The target was a bacterial anti-sigma factor antagonist.

Target sequence: MPNYEANYEKIEEDIIKINLKGFLDAHTASDFEDLLTKLIDDGNIKFLVDLNELDYISSTGLGVFMGYIEQIRDKGGDIKFVNVPKNIYKIFSVLGFSTIYEIYDKKDKAVKNF

Starting nanobody, numbered sequentially along the chain: QVQLQESGGGSVQAGGSLRLSCVASGSVSSINMTDWYRQAPGKQRELVAGITSRGMLVYGDFVKGRFTISRDNAKNTVYLQMDSLKPEDTAVYYCAANNFSGRRRLAEYWGHGTQVTVSS

The predicted pose of the binder on its target:
Amino acid sequence: MPNYEANYEKIEEDIIKINLKGFLDAHTASDFEDLLTKLIDDGNIKFLVDLNELDYISSTGLGVFMGYIEQIRDKGGDIKFVNVPKNIYKIFSVLGFSTIYEIYDKKDKAVKNF
Amino acid sequence: QVQLQESGGGSVQAGGSLRLSCVASGSVSSINMTDWYRQAPGKQRELVAGITSRGMLVYGDFVKGRFTISRDNAKNTVYLQMDSLKPEDTAVYYCAANNFSGRRRLAEYWGHGTQVTVSS
């Protein structure tokens, strides 16, 4: 069984919240890319990614987000993060993710800023 | 081309269970992700659950552990086990299959749907 799973929720009629669970790495990145591609092709451009239950993320996993951000922003949307664990936030800071993406403590604050 | 056929719908009392099946035929090796969607009258179609060819599972938050998606590759069949059914689960349930390459969806296929009715 997967050590990775996602839950999805539609918020405010136009924001997709994705709760990632487990590992986002070289073994799982293409699965998450497939999910994002489907959601984007279905017309979604506002994504809130909740990392509270994500145990690990690799550079390949981070690359998924980098691969979609320009396309999403060109369409007027964004990818925002919430509940980023301390160990993952350190990686985000080192790699400059905190200058590229908006990161929030609370879902409600992130939702208001779409 | 891929053809999808749903089955297993029907009427059930609240608290009951149903198991939906989605049988794929045709170019089935091209399918990267298979999903169950549902649509109630007057509502937008919503993703219920999905399973990728490598086994990633996706669930709508409203499922809250009541439904389980699974796959039998020998039969080219994806199942949705629905337990603890509620009247608000009443909808037409659709199977959909996707072929992806890179960051692009190359094809999307839909079944014709199966009705699920849950009475109180």
């Amino acid at each position: 069984m997967p050590n990775y799973e996602a839950n999805y929720e539609k918020i405010e009629e136009d924001i997709i919240k994705i709760n990632l669970k487990g590992f986002l790495d070289a073994h799982t990145a293409s699965d998450f890319e497939d999910l994002l591609t489907k959601l984007i092709d279905d017309g979604n451009i506002k994504f809130l990614v909740d990392l509270n239950e994500l145990d690990y993320i690799s550079s390949t996993g981070l690359g998924v987000f980098m691969g979609y951000i320009e396309q999403i922003r060109d369409k007027g949307g964004d990818i925002k993060f919430v509940n980023v664990p301390k160990n993952i936030y350190k990686i985000f800071s080192v790699l400059g993710f905190s200058t590229i993406y908006e990161i929030y403590d609370k879902k409600d604050k992130a939702v208001k800023n779409f | 081309q891929v053809q999808l056929q749903e089955s297993g719908g029907g009427s059930v009392q609240a608290g009951g269970s149903l198991r939906l099946s989605c049988v794929a035929s045709g170019s089935v090796s091209s399918i990267n992700m298979t999903d169950w969607y549902r649509q109630a009258p007057g509502k937008q179609r919503e993703l219920v659950a999905g399973i990728t060819s490598r086994g990633m599972l996706v669930y709508g938050d409203f499922v809250k552990g009541r439904f389980t998606i699974s796959r039998d590759n020998a039969k080219n069949t994806v199942y949705l086990q629905m337990d603890s059914l509620k009247p608000e689960d009443t909808a037409v349930y659709y199977c959909a299959a996707n072929n992806f390459s890179g960051r692009r969806r190359l094809a999307e296929y839909w079944g014709h749907g199966t009705q699920v009715t849950v009475s109180s």

All structures and effects below come from computation, so they are plausible predictions that no experiment has checked.

The first design changed the nanobody's D to E at position 35, L to M at position 57 and R to W at position 105. Predicted affinity fell sharply from the start, which remained the parent. No reliable docking emerged. D35 in CDR1 had formed a salt bridge with target K38, and R105 in CDR3 had paired with target D41 and D42. Lengthening one charged side chain and removing the other charge may have upset this pairing, though no mutation was tested alone.

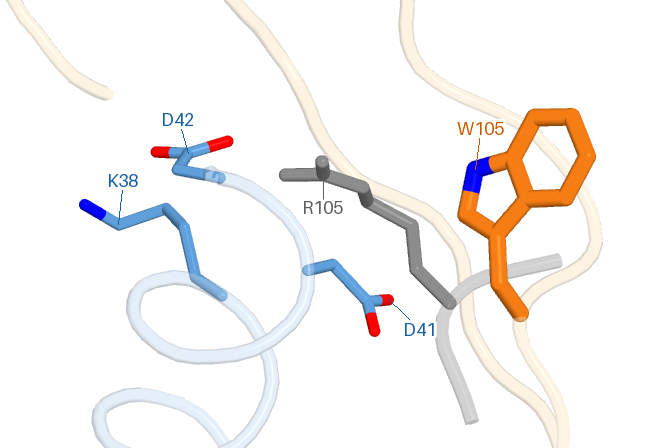
R to W at position 105, overlaid on the parent's pose near target K38, D41 and D42, with the old side chain gray, the new one orange and the target blue. Dashes in these pictures mark polar contacts in a single prediction; a bond that most other predictions lack is treated as absent in the text.

Next came M to F at position 56, L to K at position 57 and V to L at position 58, all in CDR2. Together they were predicted to improve binding. M56 had lain against target Y4, D31 and F32; F56 traded F32 for E5, A6 and L35. V58 had reached only target L35, while L58 also met A6, N7 and Y8. K57 lost the packing on target P2 but kept the backbone hydrogen bond to A6. The larger hydrophobic side chains plausibly filled the space between the target's strand and helix better. This became the parent.

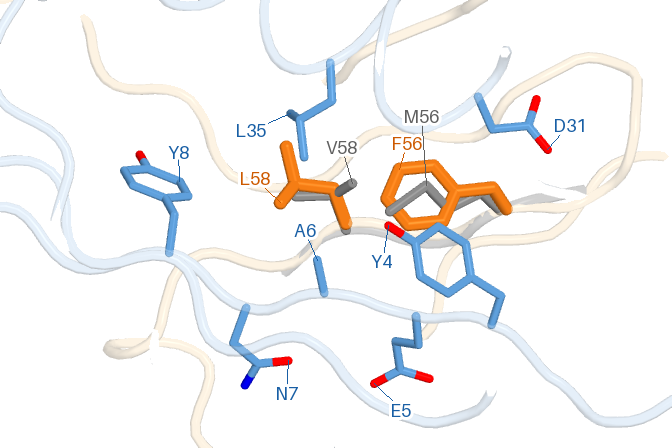
M to F at position 56 and V to L at position 58, with target Y4, A6, Y8, D31 and L35.

T to F at position 52 with F to P at position 56 was computed to be highly unfavorable. The model could not place the nanobody with confidence. Phenylalanine cannot make the hydrogen bond that T52 gave target D31, and proline removes the ring at 56 while constraining the backbone. Either could have been responsible.

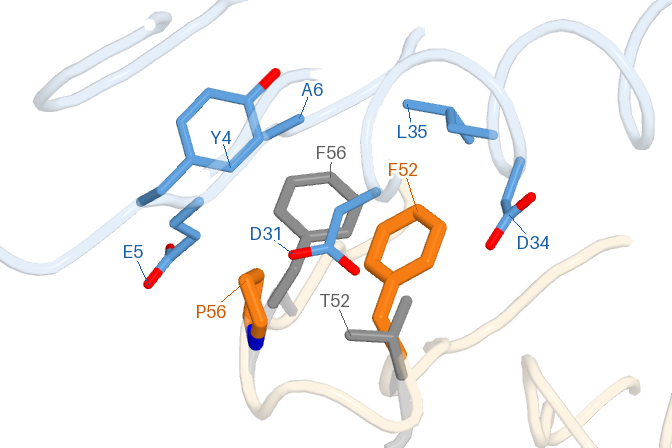
F to P at position 56 and T to F at position 52, overlaid on the parent's pose near target Y4, D31 and L35.

With R to G at position 54 alone, predicted affinity rose. The CDR2 arginine had packed against target D31 and formed a salt bridge with it. Glycine instead made backbone hydrogen bonds to target Y4 and D31, and the nanobody's F56 gained contact with target F32. Glycine's flexibility probably let the loop settle closer, outweighing the lost charge pair. The mutation was carried forward.

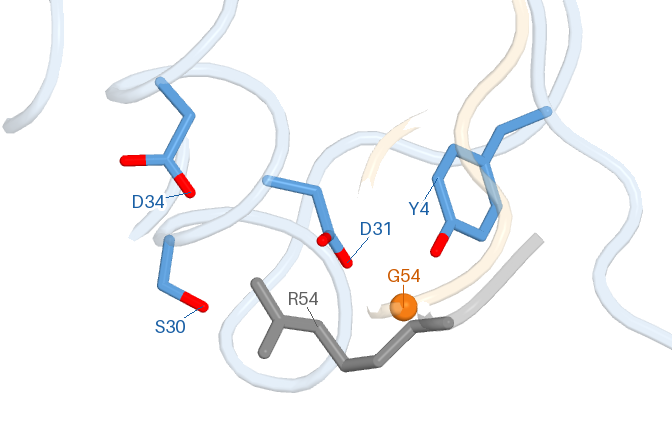
R to G at position 54, with target Y4, D31 and D34.

Combining D to S at position 35 with G to P at position 54 was predicted to impair binding severely. No dependable pose was found. Serine gives up the salt bridge to target K38, while proline has no backbone NH to donate and may not fit the turn that glycine allowed.

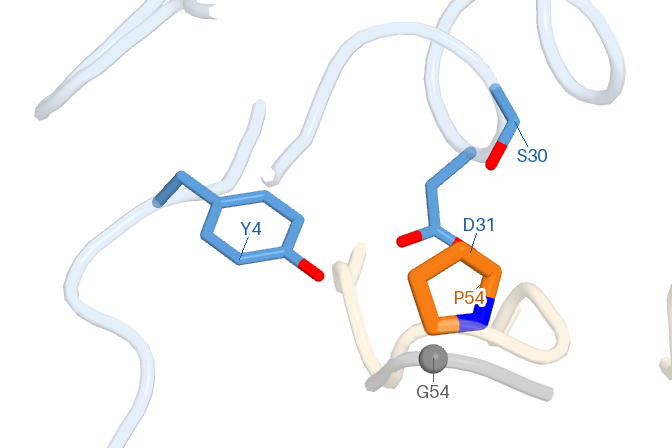
G to P at position 54, overlaid on the parent's pose near target Y4, S30 and D31.

After G to A at position 55 and F to S at position 100, predicted affinity fell a long way. Position 55 only grazed the target in either form. F100 in CDR3, however, had rested on D34, T37 and K38 of the target helix, whereas serine just brushed D34. The nanobody's R105 also lost its bonds to target D41 and D42. Losing the ring seems the likelier cause.

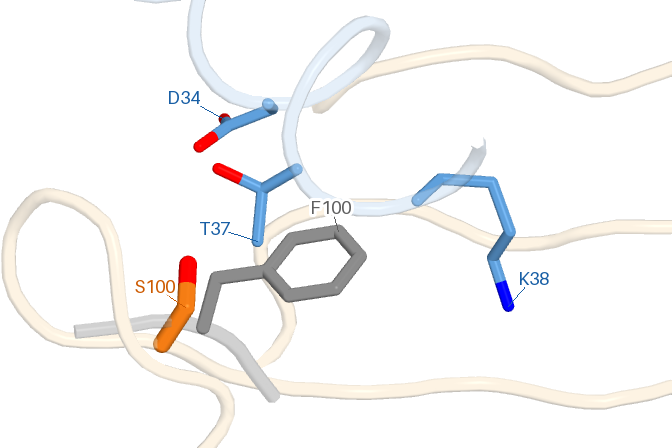
F to S at position 100, with target D34, T37 and K38.

D to S at position 35, Y to H at position 59 and R to G at position 103 left predicted affinity about level, and the parent was kept. S35 lost the salt bridge to target K38, but the nanobody's N98 and E108 picked up that lysine, perhaps compensating. H59 no longer packed on target E5 yet preserved the backbone bonds to A6 and Y8. G103 gave up a salt bridge to target E33 and packing on G67 and Y68. None of the replaced side chains was indispensable in this combination.

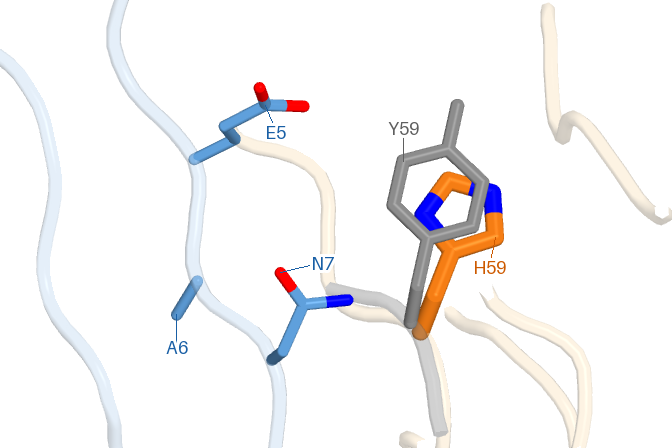
Y to H at position 59, with target E5, A6 and N7.

The pairing of G to H at position 55 and L to I at position 106 was computed to be favorable, and it became the parent. The contacts do little to explain this. H55 skimmed target Y4 and D31 just as glycine had, and position 106 in CDR3 made no lasting target contact before or after. The nanobody's R105 did gain a hydrogen bond to the backbone of target D41.

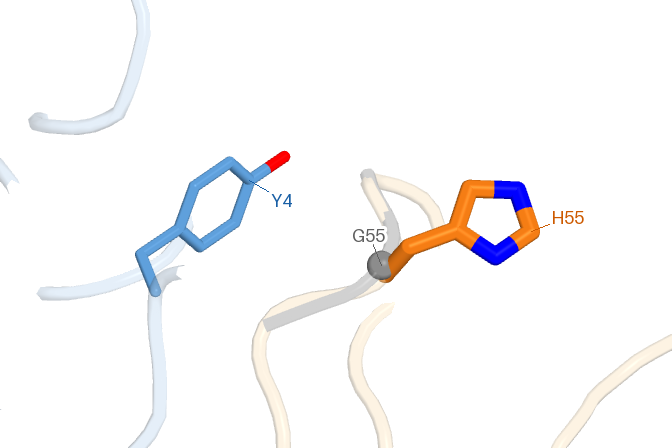
G to H at position 55, beside target Y4.

Predicted affinity fell steeply with the single mutation L to G at position 58. The complex no longer had a trustworthy pose. Leucine had bridged A6 and Y8 on the target strand and L35 on the helix. Glycine presumably left a hydrophobic gap and loosened the stretch of CDR2 that pairs with that strand.

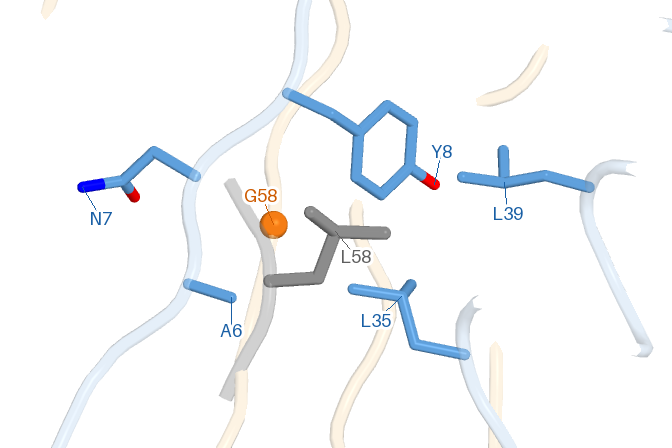
L to G at position 58, with target A6, Y8, L35 and L39.

A design with G to R at position 54, F to R at position 56 and K to L at position 57 was predicted to impair binding greatly. The nanobody shifted on the target. R54 recovered its salt bridge to target D31, but R56 held none of phenylalanine's contacts and L57 lost the backbone bond to target A6. The nanobody's L47 and L58 also came away from target Y8. Since R54 and L57 had both been present in the well-docked start, suspicion falls mostly on putting a charge into the hydrophobic site at 56.

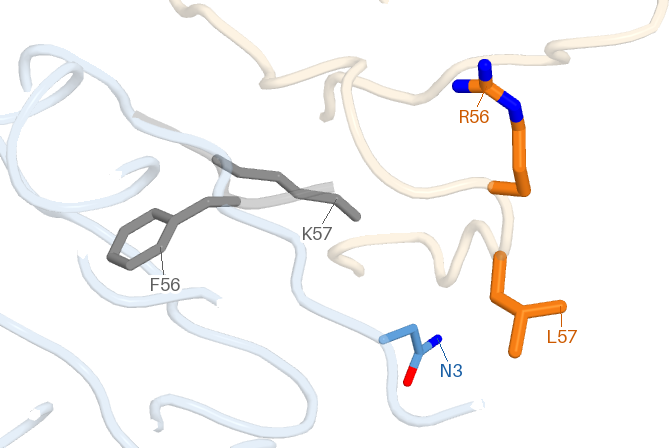
F to R at position 56 and K to L at position 57, with the parent overlaid on the new pose near target N3.

F to W at position 56 plus F to D at position 100 was computed to be strongly unfavorable. Tryptophan stayed engaged, losing target L35 but reaching L24 and T28 and hydrogen bonding to the T28 backbone. D100 lost all steady contact with the helix, possibly repelled by target D34. That points toward position 100, though the effect of W56 alone remains unknown.

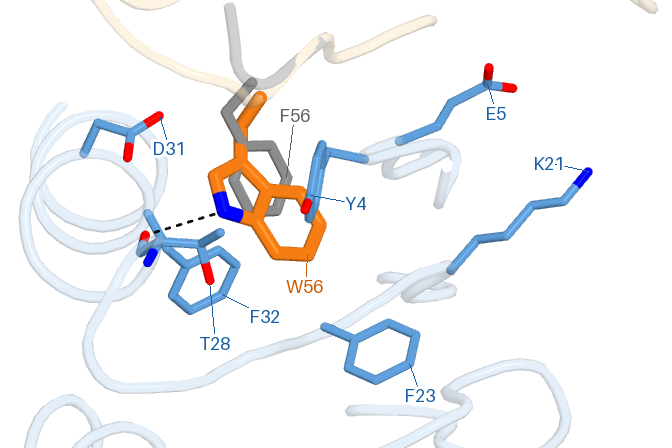
F to W at position 56, with target Y4, E5, T28, D31 and F32.

Predicted affinity also fell heavily for D to E at position 35, S to G at position 53 and F to R at position 56. No convincing binding mode remained. S53 had only brushed target D31, so the likelier problems were arginine replacing the ring against target Y4, F32 and L35, or altered geometry of the salt bridge to K38.

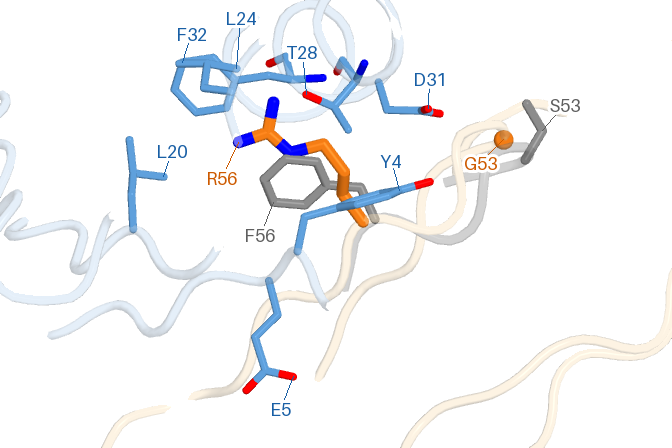
F to R at position 56 and S to G at position 53, overlaid on the parent's pose near target Y4, D31 and F32.

Changing T to N at position 52, G to Y at position 54 and L to F at position 58 was predicted to impair binding badly. The docking became uncertain. Each mutation enlarged a residue already close to the target: T52 at D31, G54 at Y4 and D31, and L58 at A6, Y8 and L35. Crowding is plausible, but cannot be assigned to any one of them.

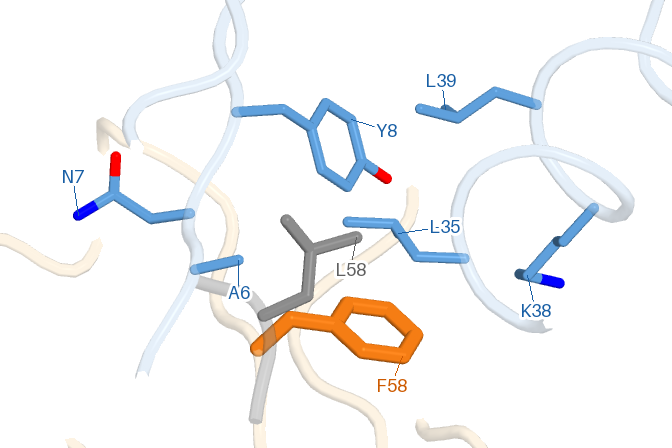
L to F at position 58, with target A6, Y8, L35 and L39.

N to Y at position 32, D to G at position 35 and Y to R at position 59 were together computed to be very unfavorable. Again the model settled on no firm pose. N32 in CDR1 had made only glancing contact with target D34, D35 had paired with K38, and Y59 had packed on E5 while bonding to the strand's backbone. Positions 35 and 59 had tolerated other replacements, so the cause is unclear.

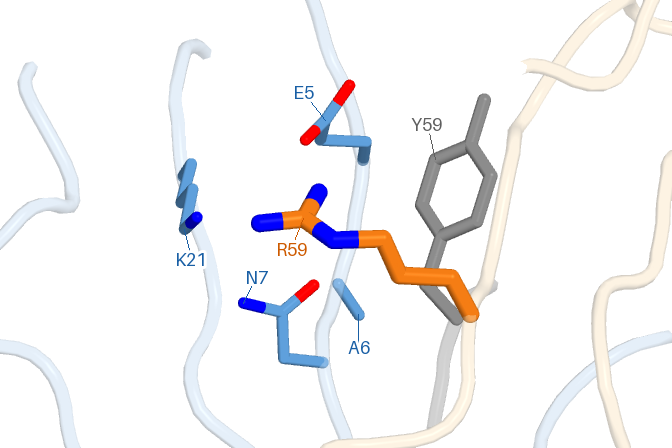
Y to R at position 59, overlaid on the parent's pose near target E5, A6, N7 and K21.

For F to Y at position 100 alone, predicted affinity fell, though less drastically. Tyrosine still lay on target D34, T37 and K38, but the nanobody's R105 lost its hydrogen bonds to target D41. The added hydroxyl may have nudged CDR3 out of place or been costly to bury.

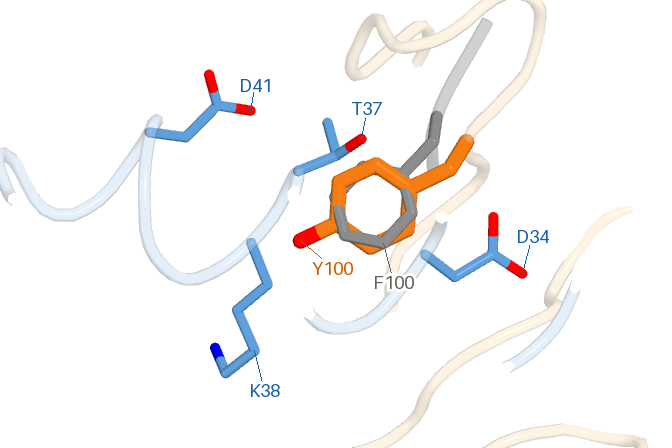
F to Y at position 100, with target D34, T37, K38 and D41.

T to R at position 52 with Y to T at position 59 made predicted affinity fall markedly. The nanobody had no well-defined placement. Although arginine complements the charge of target D31, it may be too long for the space where T52 hydrogen bonded. Threonine at 59 also removed the ring that had covered target E5.

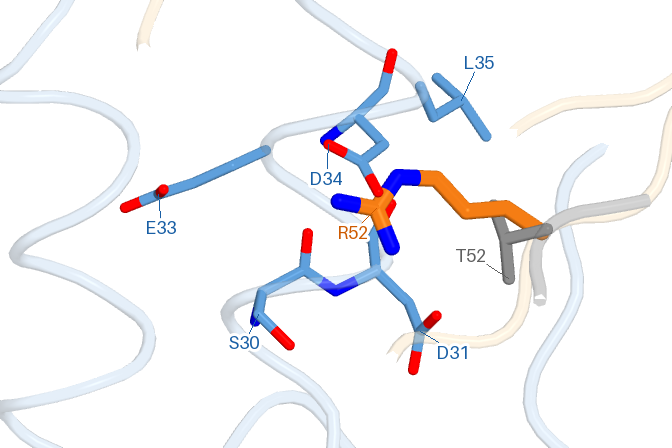
T to R at position 52, overlaid on the parent's pose near target D31, D34 and L35.

The set of D to S at position 35, F to S at position 100 and R to L at position 103 was computed to be deeply unfavorable. S35 hardly reached target K38, S100 left the helix, and L103 lost arginine's contacts with target G67 and Y68. An earlier design had absorbed S35 and the loss of R103, which again implicates removal of F100.

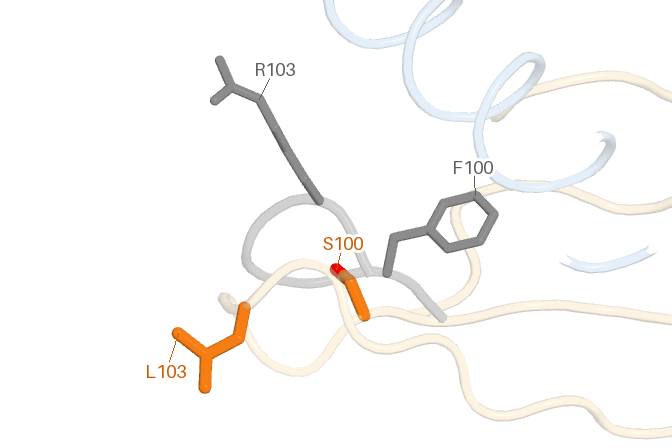
R to L at position 103 and F to S at position 100, with the parent overlaid on the new pose and no target residue near enough to draw.

F to H at position 56, Y to F at position 59 and R to T at position 103 were predicted to impair binding substantially. No credible pose resulted. Y59 had packed on target E5 and R103 on G67 and Y68, but both had been replaced before without an overall cost. The more polar ring at 56, facing target F32 and L35, is therefore the leading suspect.

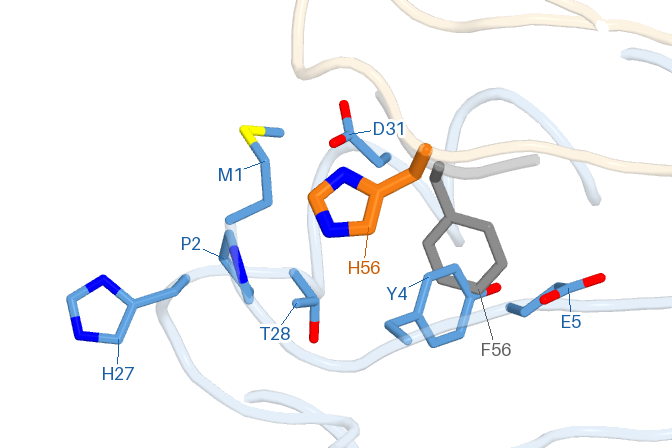
F to H at position 56, with target Y4, E5, T28 and D31.

The best design overall carried G54, H55, F56, K57, L58 and I106. Its predicted affinity was far above that of the start, and its interface was modelled with confidence.

Its sequence: QVQLQESGGGSVQAGGSLRLSCVASGSVSSINMTDWYRQAPGKQRELVAGITSGHFKLYGDFVKGRFTISRDNAKNTVYLQMDSLKPEDTAVYYCAANNFSGRRRIAEYWGHGTQVTVSS

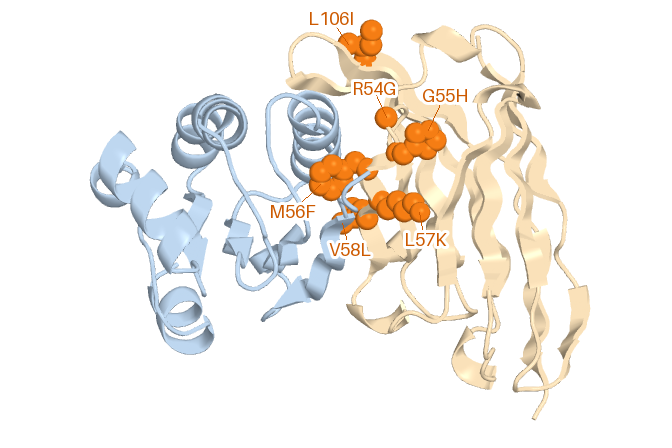
The final complex, with the target pale blue, the nanobody pale orange and side chains that differ from the start as orange spheres.

Against this target, the predictions favored a nanobody whose backbone at 57, 59 and 61 pairs with the target strand at A6 and Y8, with hydrophobic side chains filling the space toward the helix. Phenylalanine at 56 and leucine at 58 served best there. Nearby, the models favored a small hydrogen-bonding T52 at target D31 and glycine at 54. On the helix they favored phenylalanine at 100 over target D34, T37 and K38, flanked by the nanobody's D35 at K38 and R105 at D41 and D42. Positions 35, 59 and 103 showed some latitude when changed together.

The predictions argued against glycine at 58 and against adding even a hydroxyl to F100. On the weaker evidence of combined mutations, they also disfavored charged or polar residues at 56 and 100, bulky ones at 52, and proline at 54 or 56.